# Tuning a minibinder against a Hyphomonas acetyltransferase

The surface this minibinder covered was a mixed one: a run of strands near the target's C-terminus, the loops around them, and the edges of a few helices, with greasy side chains scattered among charged ones. The target was a putative acetyltransferase from Hyphomonas, possibly a single domain of it. The binder had 80 residues, arranged as three helices and a short tail.

Target sequence: MIPPTLTTDRLILRPFEEADYPHAVAMWGDADVVRYIGGVTRSPQDVWFASVRGRGMWDVKGFGYWTVIDRETGTWLGEAGFSDFKRGMTPDLSEWPEAGWAFGRASWGRGIGSEVVKRMHAWLDETHPGKSVCIIDEANTASRRVAEKAGYMLWTMSALRDHPVTVYHRLP

Starting binder: GLTPEEQLQRMKAEVESLTRQVIALKEAGASLEEQMKVFRKHTAAYYAFRDYFRAVKAAGEIPPDSDLFDESIGKDGFNN

Co-folded model of the target and the binder:
């Protein structure tokens, strides 16, 4: 499907474009960004394939990732959306859209994360009514707050391989 | 004391023990609150293990290709 463009008063959520790549590389190369999402910065090649996967998910599942842009300045702020990662976890998360987000330093302390995640879930409620899930490191207080403001509640605990994660669900 | 490798193996065993404890609580039908108490200990042990591994590896105290800790997790599309 053609990925939709979404807006808020101060943000544009649009599909990944190749010009976004250097910004995504900079964000995923920032140790403070990845602290609670694996703890290892990502190579430029890994960022490229992740970006293409987020774009390609739209064709396969009818949902995918957006690039987040400051509407006034054009500043690249991060990425967010839904995916099916085929993680092989218990419980099996592939039954539901899995929400994810990552934001660069230019977005921090401005309520950008909550604004984005609320907006993308308004879209999800209209297009894919039902349950959604996300995984969050228990120590990641900022992301937990973002998820809770969007209606997520702690469902269970699991691990992504050896990395312990909490699993949240959002019920209709 | 323990060598860095012996300390890492001890920390790995602690993480694995806490994994089993969380699973056991879940299988026994323990409340989410009870499970979370042990899970927080599990998470703390995991980070201590990771941080120690990275420190001793950077200091050259273990082989640079040591696989006692799985550093490839970032390739799994873990976001948030």

All structures and binding outcomes here came from a model, and none was measured. In each round, a script mutated the best design so far, called the parent.

## Helix 2

Round 1 tried Y47→Q + R50→F. The binder's Y47 had rested against target Y36, D137 and A139, hydrogen-bonding to D137, while its R50 only grazed target R35, G38 and G39. Predicted affinity fell sharply relative to the parent. The model could not place the variant reliably, so there were no new contacts to interpret and no way to separate the two mutations.

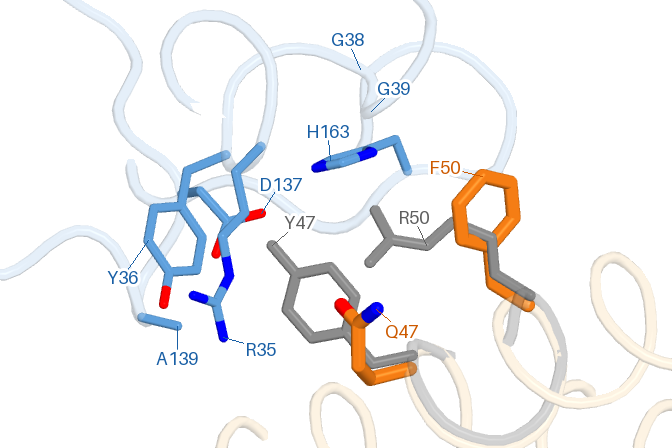
Y47→Q + R50→F laid onto the parent's pose near target R35, Y36 and D137, with old side chains in gray, new ones in orange and target residues in blue. Throughout, dashed lines are the polar contacts of just the one model drawn; the text goes by what most predictions agree on, which may be fewer bonds.

Round 2 made Q35→M + R54→K. The binder's Q35 had lain against target M157, and its R54 had hydrogen-bonded to the backbone of target G39. The predicted effect on affinity was beneficial, and this variant became the parent. Both contacts survived, and binder V22 also reached M157. Methionine plausibly suited that nonpolar neighbor better than glutamine had, though neither mutation was tested alone.

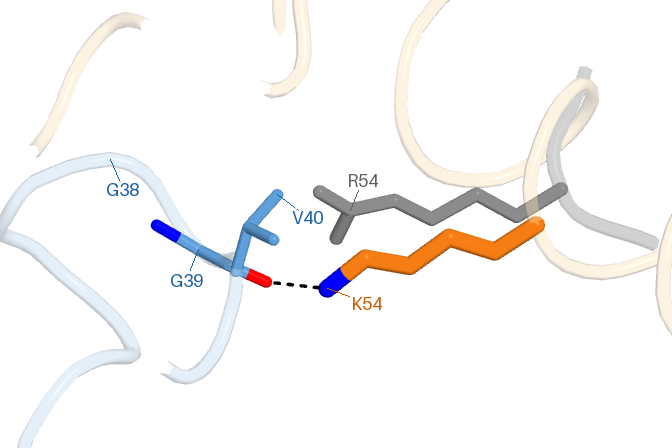
R54→K beside target G38, G39 and V40.

Round 3 changed a single residue, T43→V, where the threonine had only brushed target E138 and P164. The model suggested stronger binding than the parent's, and the valine was carried forward. It settled against both residues. Valine is nearly threonine's shape with a methyl replacing the hydroxyl, which probably made a better partner for the proline ring.

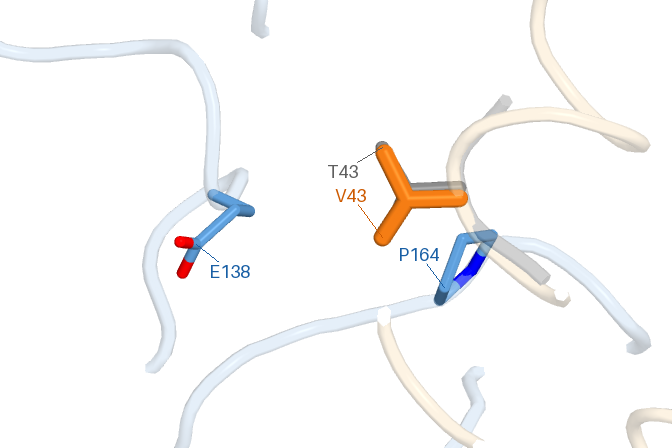
T43→V with target E138 and P164.

## Helix 3 and the tail, with their partners

Round 4 combined E71→L + K75→Y. In the loop before helix 3, binder E71 had touched target V40. Binder K75 had formed a salt bridge with target D46 and a backbone hydrogen bond to target R53. The variant was predicted to bind far less avidly. Leucine stayed on V40, but the tyrosine lay against target I37 and G38, and the whole pose shifted. Losing the charge pair was a likely contributor.

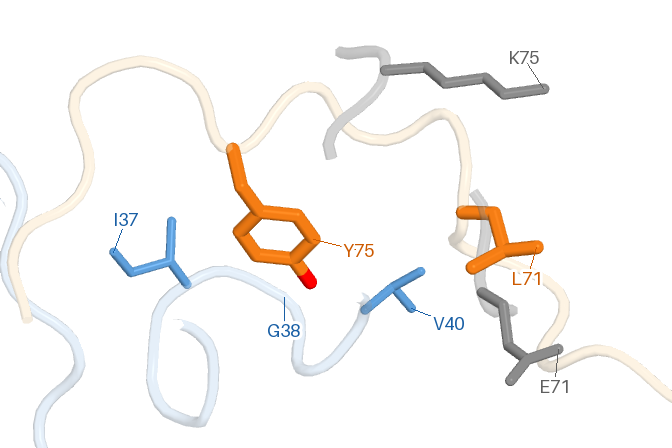
E71→L + K75→Y near target I37, G38 and V40, with the old binder laid onto the new pose.

Round 5 tested E16→L + F78→Y. On helix 1, binder E16 had sat near the like-charged target D162. In the tail, binder F78 had nestled among target I37, I135, D137, L160, H163 and V165. The modelled grip loosened. Leucine found no lasting partner, the pose shifted, and the tyrosine moved over to target W28, Y65, E79, G100 and W101. Its hydroxyl may have fitted poorly in the largely nonpolar original pocket, but the cost could also have come from position 16.

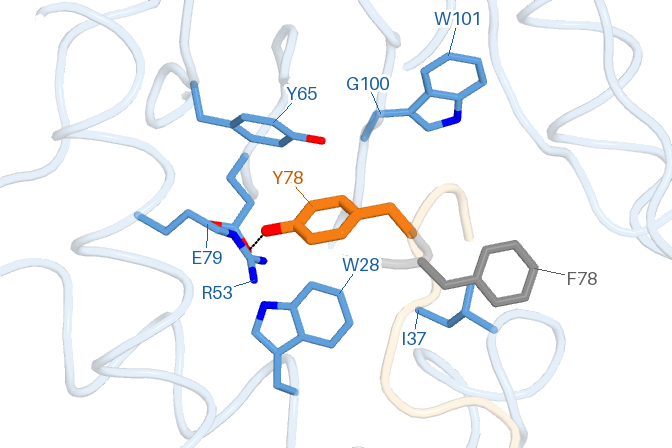
F78→Y with target W28, I37, Y65, E79 and W101.

Round 6 introduced Y47→H + I73→M. The binder's Y47 had hydrogen-bonded to target D137, and its I73 had fitted against target G38, L160, R161 and H163. Judged against the parent, the computed effect was a reduction in binding. Histidine kept the D137 bond, while methionine held only R161 and H163. An unbranched, flexible chain may have filled this spot less well, though the histidine could have shared the blame.

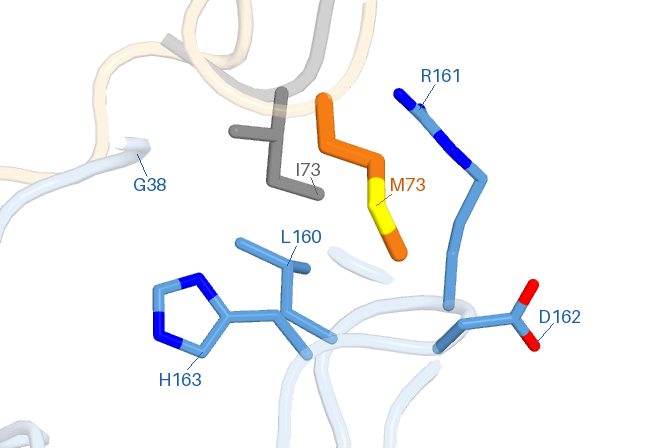
I73→M among target G38, L160, R161 and H163.

Round 7 paired F39→L + Y47→H, both on helix 2. Binder F39 had spanned target E138, M157, P164, V165 and T166, and Y47 had its bond to D137. Predicted affinity dropped steeply. Histidine again preserved that bond, but leucine no longer reached E138 or V165. The larger loss than in round 6 hinted that this patch needed the breadth of a phenyl ring.

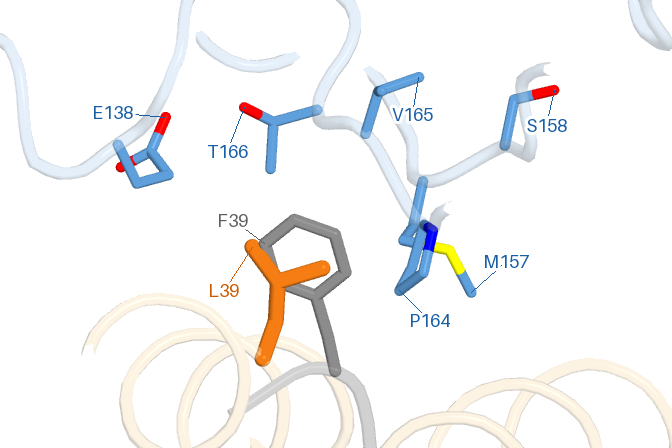
F39→L facing target E138, M157, P164, V165 and T166.

Round 8 brought D76→L + F78→N. Binder D76 had made a salt bridge with target R161 and a backbone hydrogen bond to target R87, while F78 had occupied its pocket. The expected effect on affinity was strongly detrimental. Leucine kept the backbone bond but could only lean on R161. Asparagine hydrogen-bonded to target R42 and touched W28 and I37, leaving most of the pocket behind. Giving up a charge pair and an aromatic anchor together probably explained the loss.

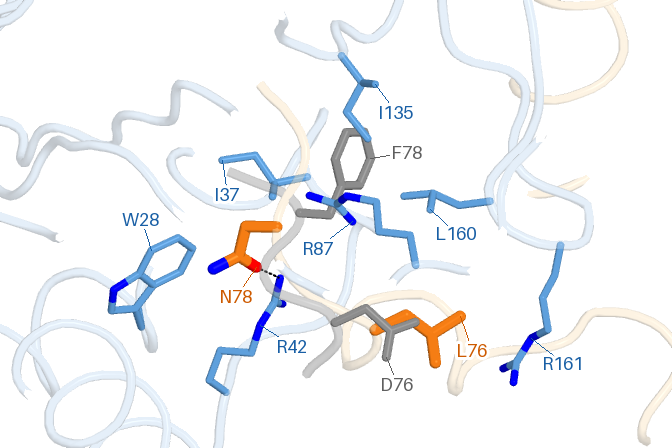
D76→L + F78→N near target W28, I37, R42, R87 and R161.

Round 9 enlarged two side chains with I73→W + F78→W. The old residues had both touched target L160 and H163. The model pointed to weaker binding than the parent's. Both tryptophans retained the old contacts, but binder G74 and G77 lost their backbone hydrogen bonds to target R42 and R87, respectively. The extra bulk may have nudged the nearby backbone out of place.

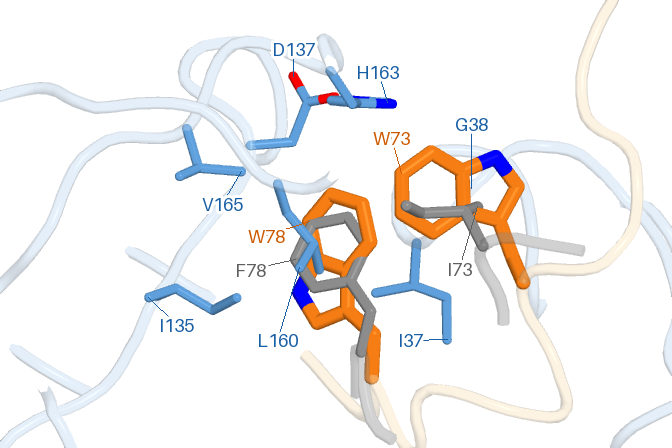
I73→W + F78→W with target I37, G38, I135, L160, H163 and V165.

## Around the target's C-terminal strands

Round 10 tried Y46→L + F69→H. On helix 2, binder Y46 had lain along target D162, H163 and P164, with a hydrogen bond to H163. In the loop, binder F69 had only skimmed target V40. This variant was expected to bind less avidly. Neither new residue kept a consistent target contact. Leucine lacks tyrosine's reach and hydroxyl, making position 46 the likelier source of the loss.

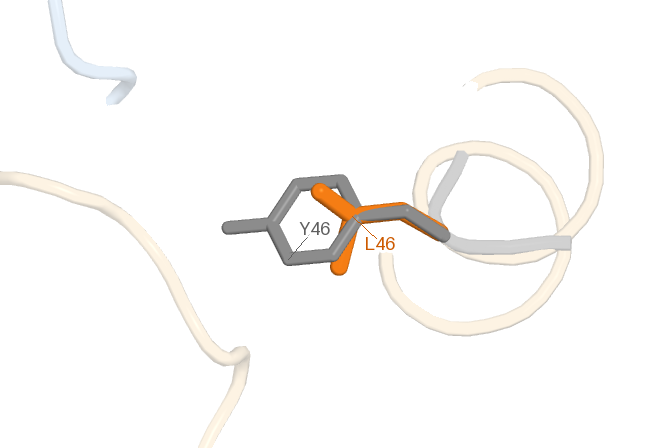
Y46→L, with the old binder laid onto the new pose and no target residue near enough to draw.

Round 11 made I23→L + F78→Y. On helix 1, binder I23 had touched target T90 and S158, and F78 had sat in its usual pocket. The predicted grip neither tightened nor loosened, and the parent stayed. Leucine only grazed target S158 and A159, while tyrosine again moved toward target W28, Y65 and W101. That alternative seat was evidently tolerable here, so round 5's loss could not simply be pinned on the tyrosine.

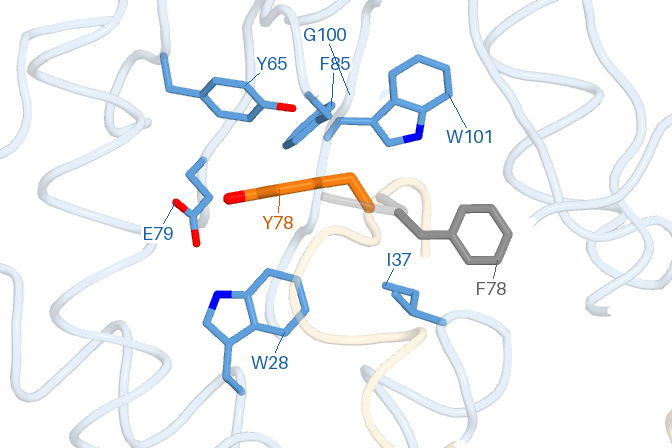
F78→Y near target W28, Y65, F85 and W101, with the old binder laid onto the new pose.

Round 12 swapped neighboring tyrosines with Y46→R + Y47→D. They had hydrogen-bonded to target H163 and D137, respectively. The modelled effect was a reduction in binding. Arginine formed a salt bridge with D137 but left the target's D162–P164 stretch, and aspartate made only glancing contact with target Y36 and A139. The new charge pair apparently did not repay the lost rings, and an aspartate near D137 risked repulsion.

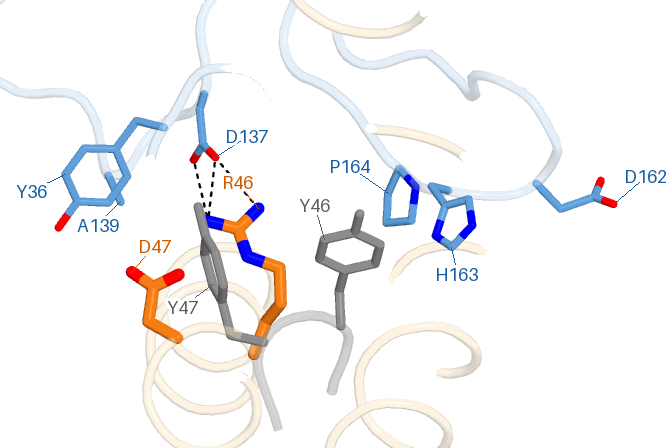
Y46→R + Y47→D with target Y36, D137, H163 and P164.

Round 13 tested F39→W alone, replacing the ring that lay across target E138, M157 and P164–T166. Computed affinity fell far below the parent's. Tryptophan hydrogen-bonded to T166 but lost E138, and helix 1 lost contacts with target T90 and D162. Together with round 7, this suggested a site closely matched to phenylalanine, with little tolerance for either a larger or a smaller side chain.

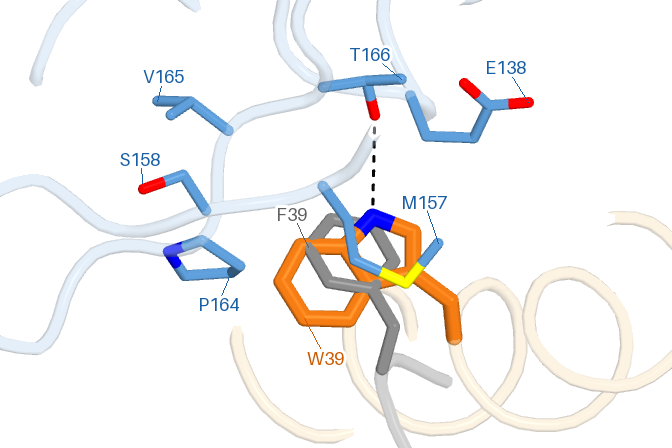
F39→W facing target E138, M157, P164, V165 and T166.

Round 14 trimmed two residues with I23→V + R50→G. Binder I23 had touched target T90 and S158, and binder R50 had hydrogen-bonded to the backbone of target R35. The predicted effect on affinity was severely detrimental. Neither replacement stayed in touch with the target. Since weakened contact at position 23 had been tolerated in round 11, the glycine, which tends to destabilize helices, was a reasonable suspect.

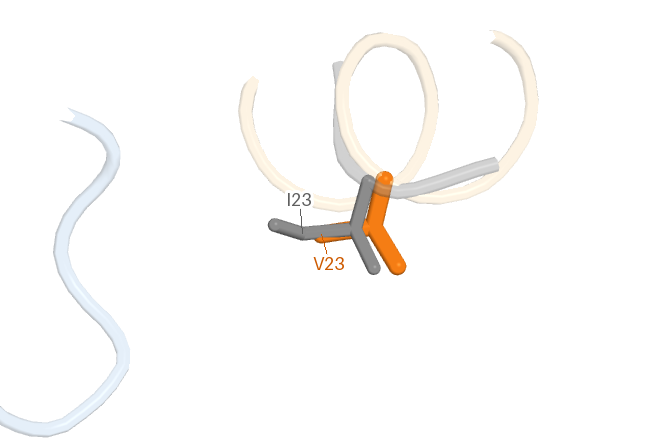
I23→V, with the old binder laid onto the new pose and no target residue within drawing range.

## The target's loops near R87 and R161

Round 15 lengthened an acid with D76→E. The aspartate had paired with target R161 and bonded through its backbone to target R87. Binding was predicted to be on par with the parent's, so the mutation was not kept. Glutamate preserved both interactions, added a salt bridge with R87 and touched target L160. Binder N79 changed partners at the same time, which may have offset any gain.

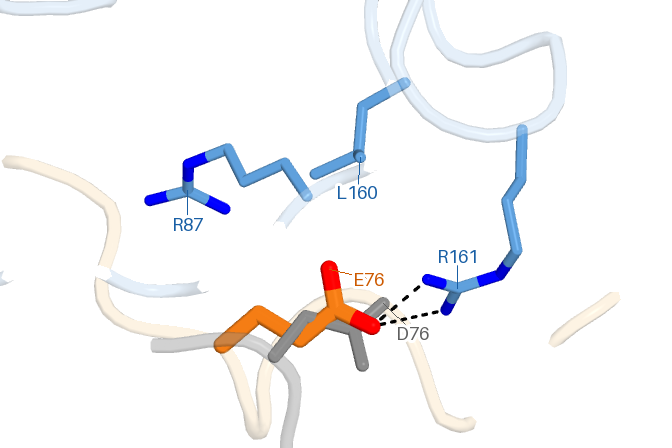
D76→E with target R87, L160 and R161.

Round 16 combined K26→F + I73→V. On helix 1, binder K26 had touched target T156, while I73 had contacted target G38, L160, R161 and H163. The model indicated that this variant would bind more avidly, and it became the parent. Phenylalanine spread across target T90, P91, W155 and T156, and valine kept only L160 and R161. The broader nonpolar contact at position 26 was the more obvious explanation, although the two mutations were never separated.

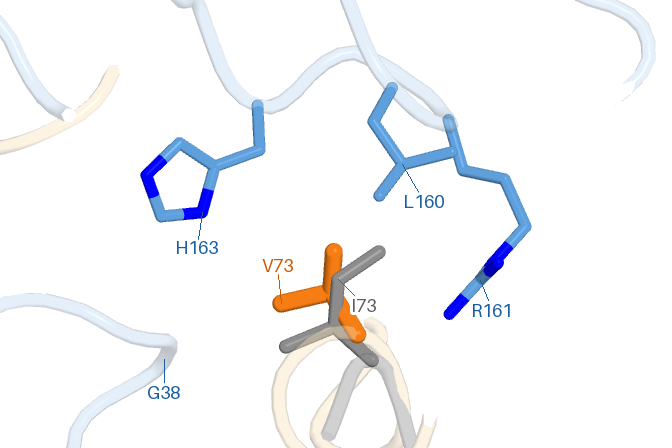
I73→V among target G38, L160, R161 and H163.

## What this surface wants

The best design overall came from round 16 and carried K26→F + Q35→M + T43→V + R54→K + I73→V. Its modelled interface was confident, and its predicted binding was far better than the starting design's.

Final binder: GLTPEEQLQRMKAEVESLTRQVIALFEAGASLEEMMKVFRKHVAAYYAFRDYFKAVKAAGEIPPDSDLFDESVGKDGFNN

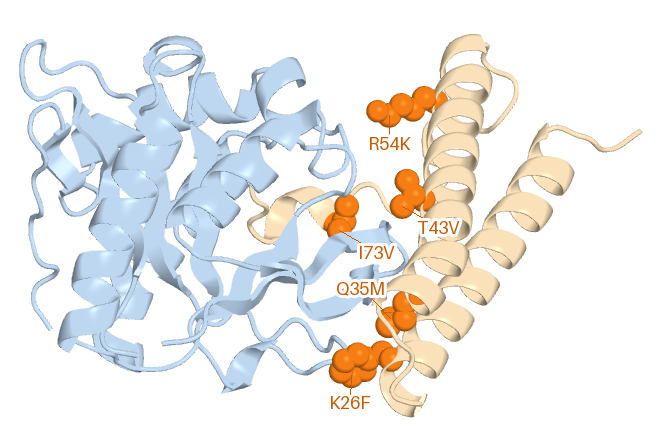
The final complex, with the target in pale blue, the binder in pale orange and the side chains that differ from the start as orange spheres.

The predictions favored a nonpolar face against the target's C-terminal strands. On the binder, that meant phenylalanine at 39 and valine at 43 over target P164, the two choices best supported by single mutations. Methionine at 35 beside target M157 and phenylalanine at 26 near target P91 and W155 each arrived as half of a favorable pair. Tyrosines at binder 46 and 47, bonding to target H163 and D137, were never bettered.

Toward the binder's tail, the predictions favored a compact branched residue at 73, lysine at 75 for target D46, and either acid at 76 for target R161. Position 78 suited phenylalanine, with tyrosine tolerated in one pairing. The changes to avoid, mostly judged from paired mutations, were resizing F39, crowding 73 and 78 with tryptophans, removing those salt bridges, and putting glycine at 50 in helix 2.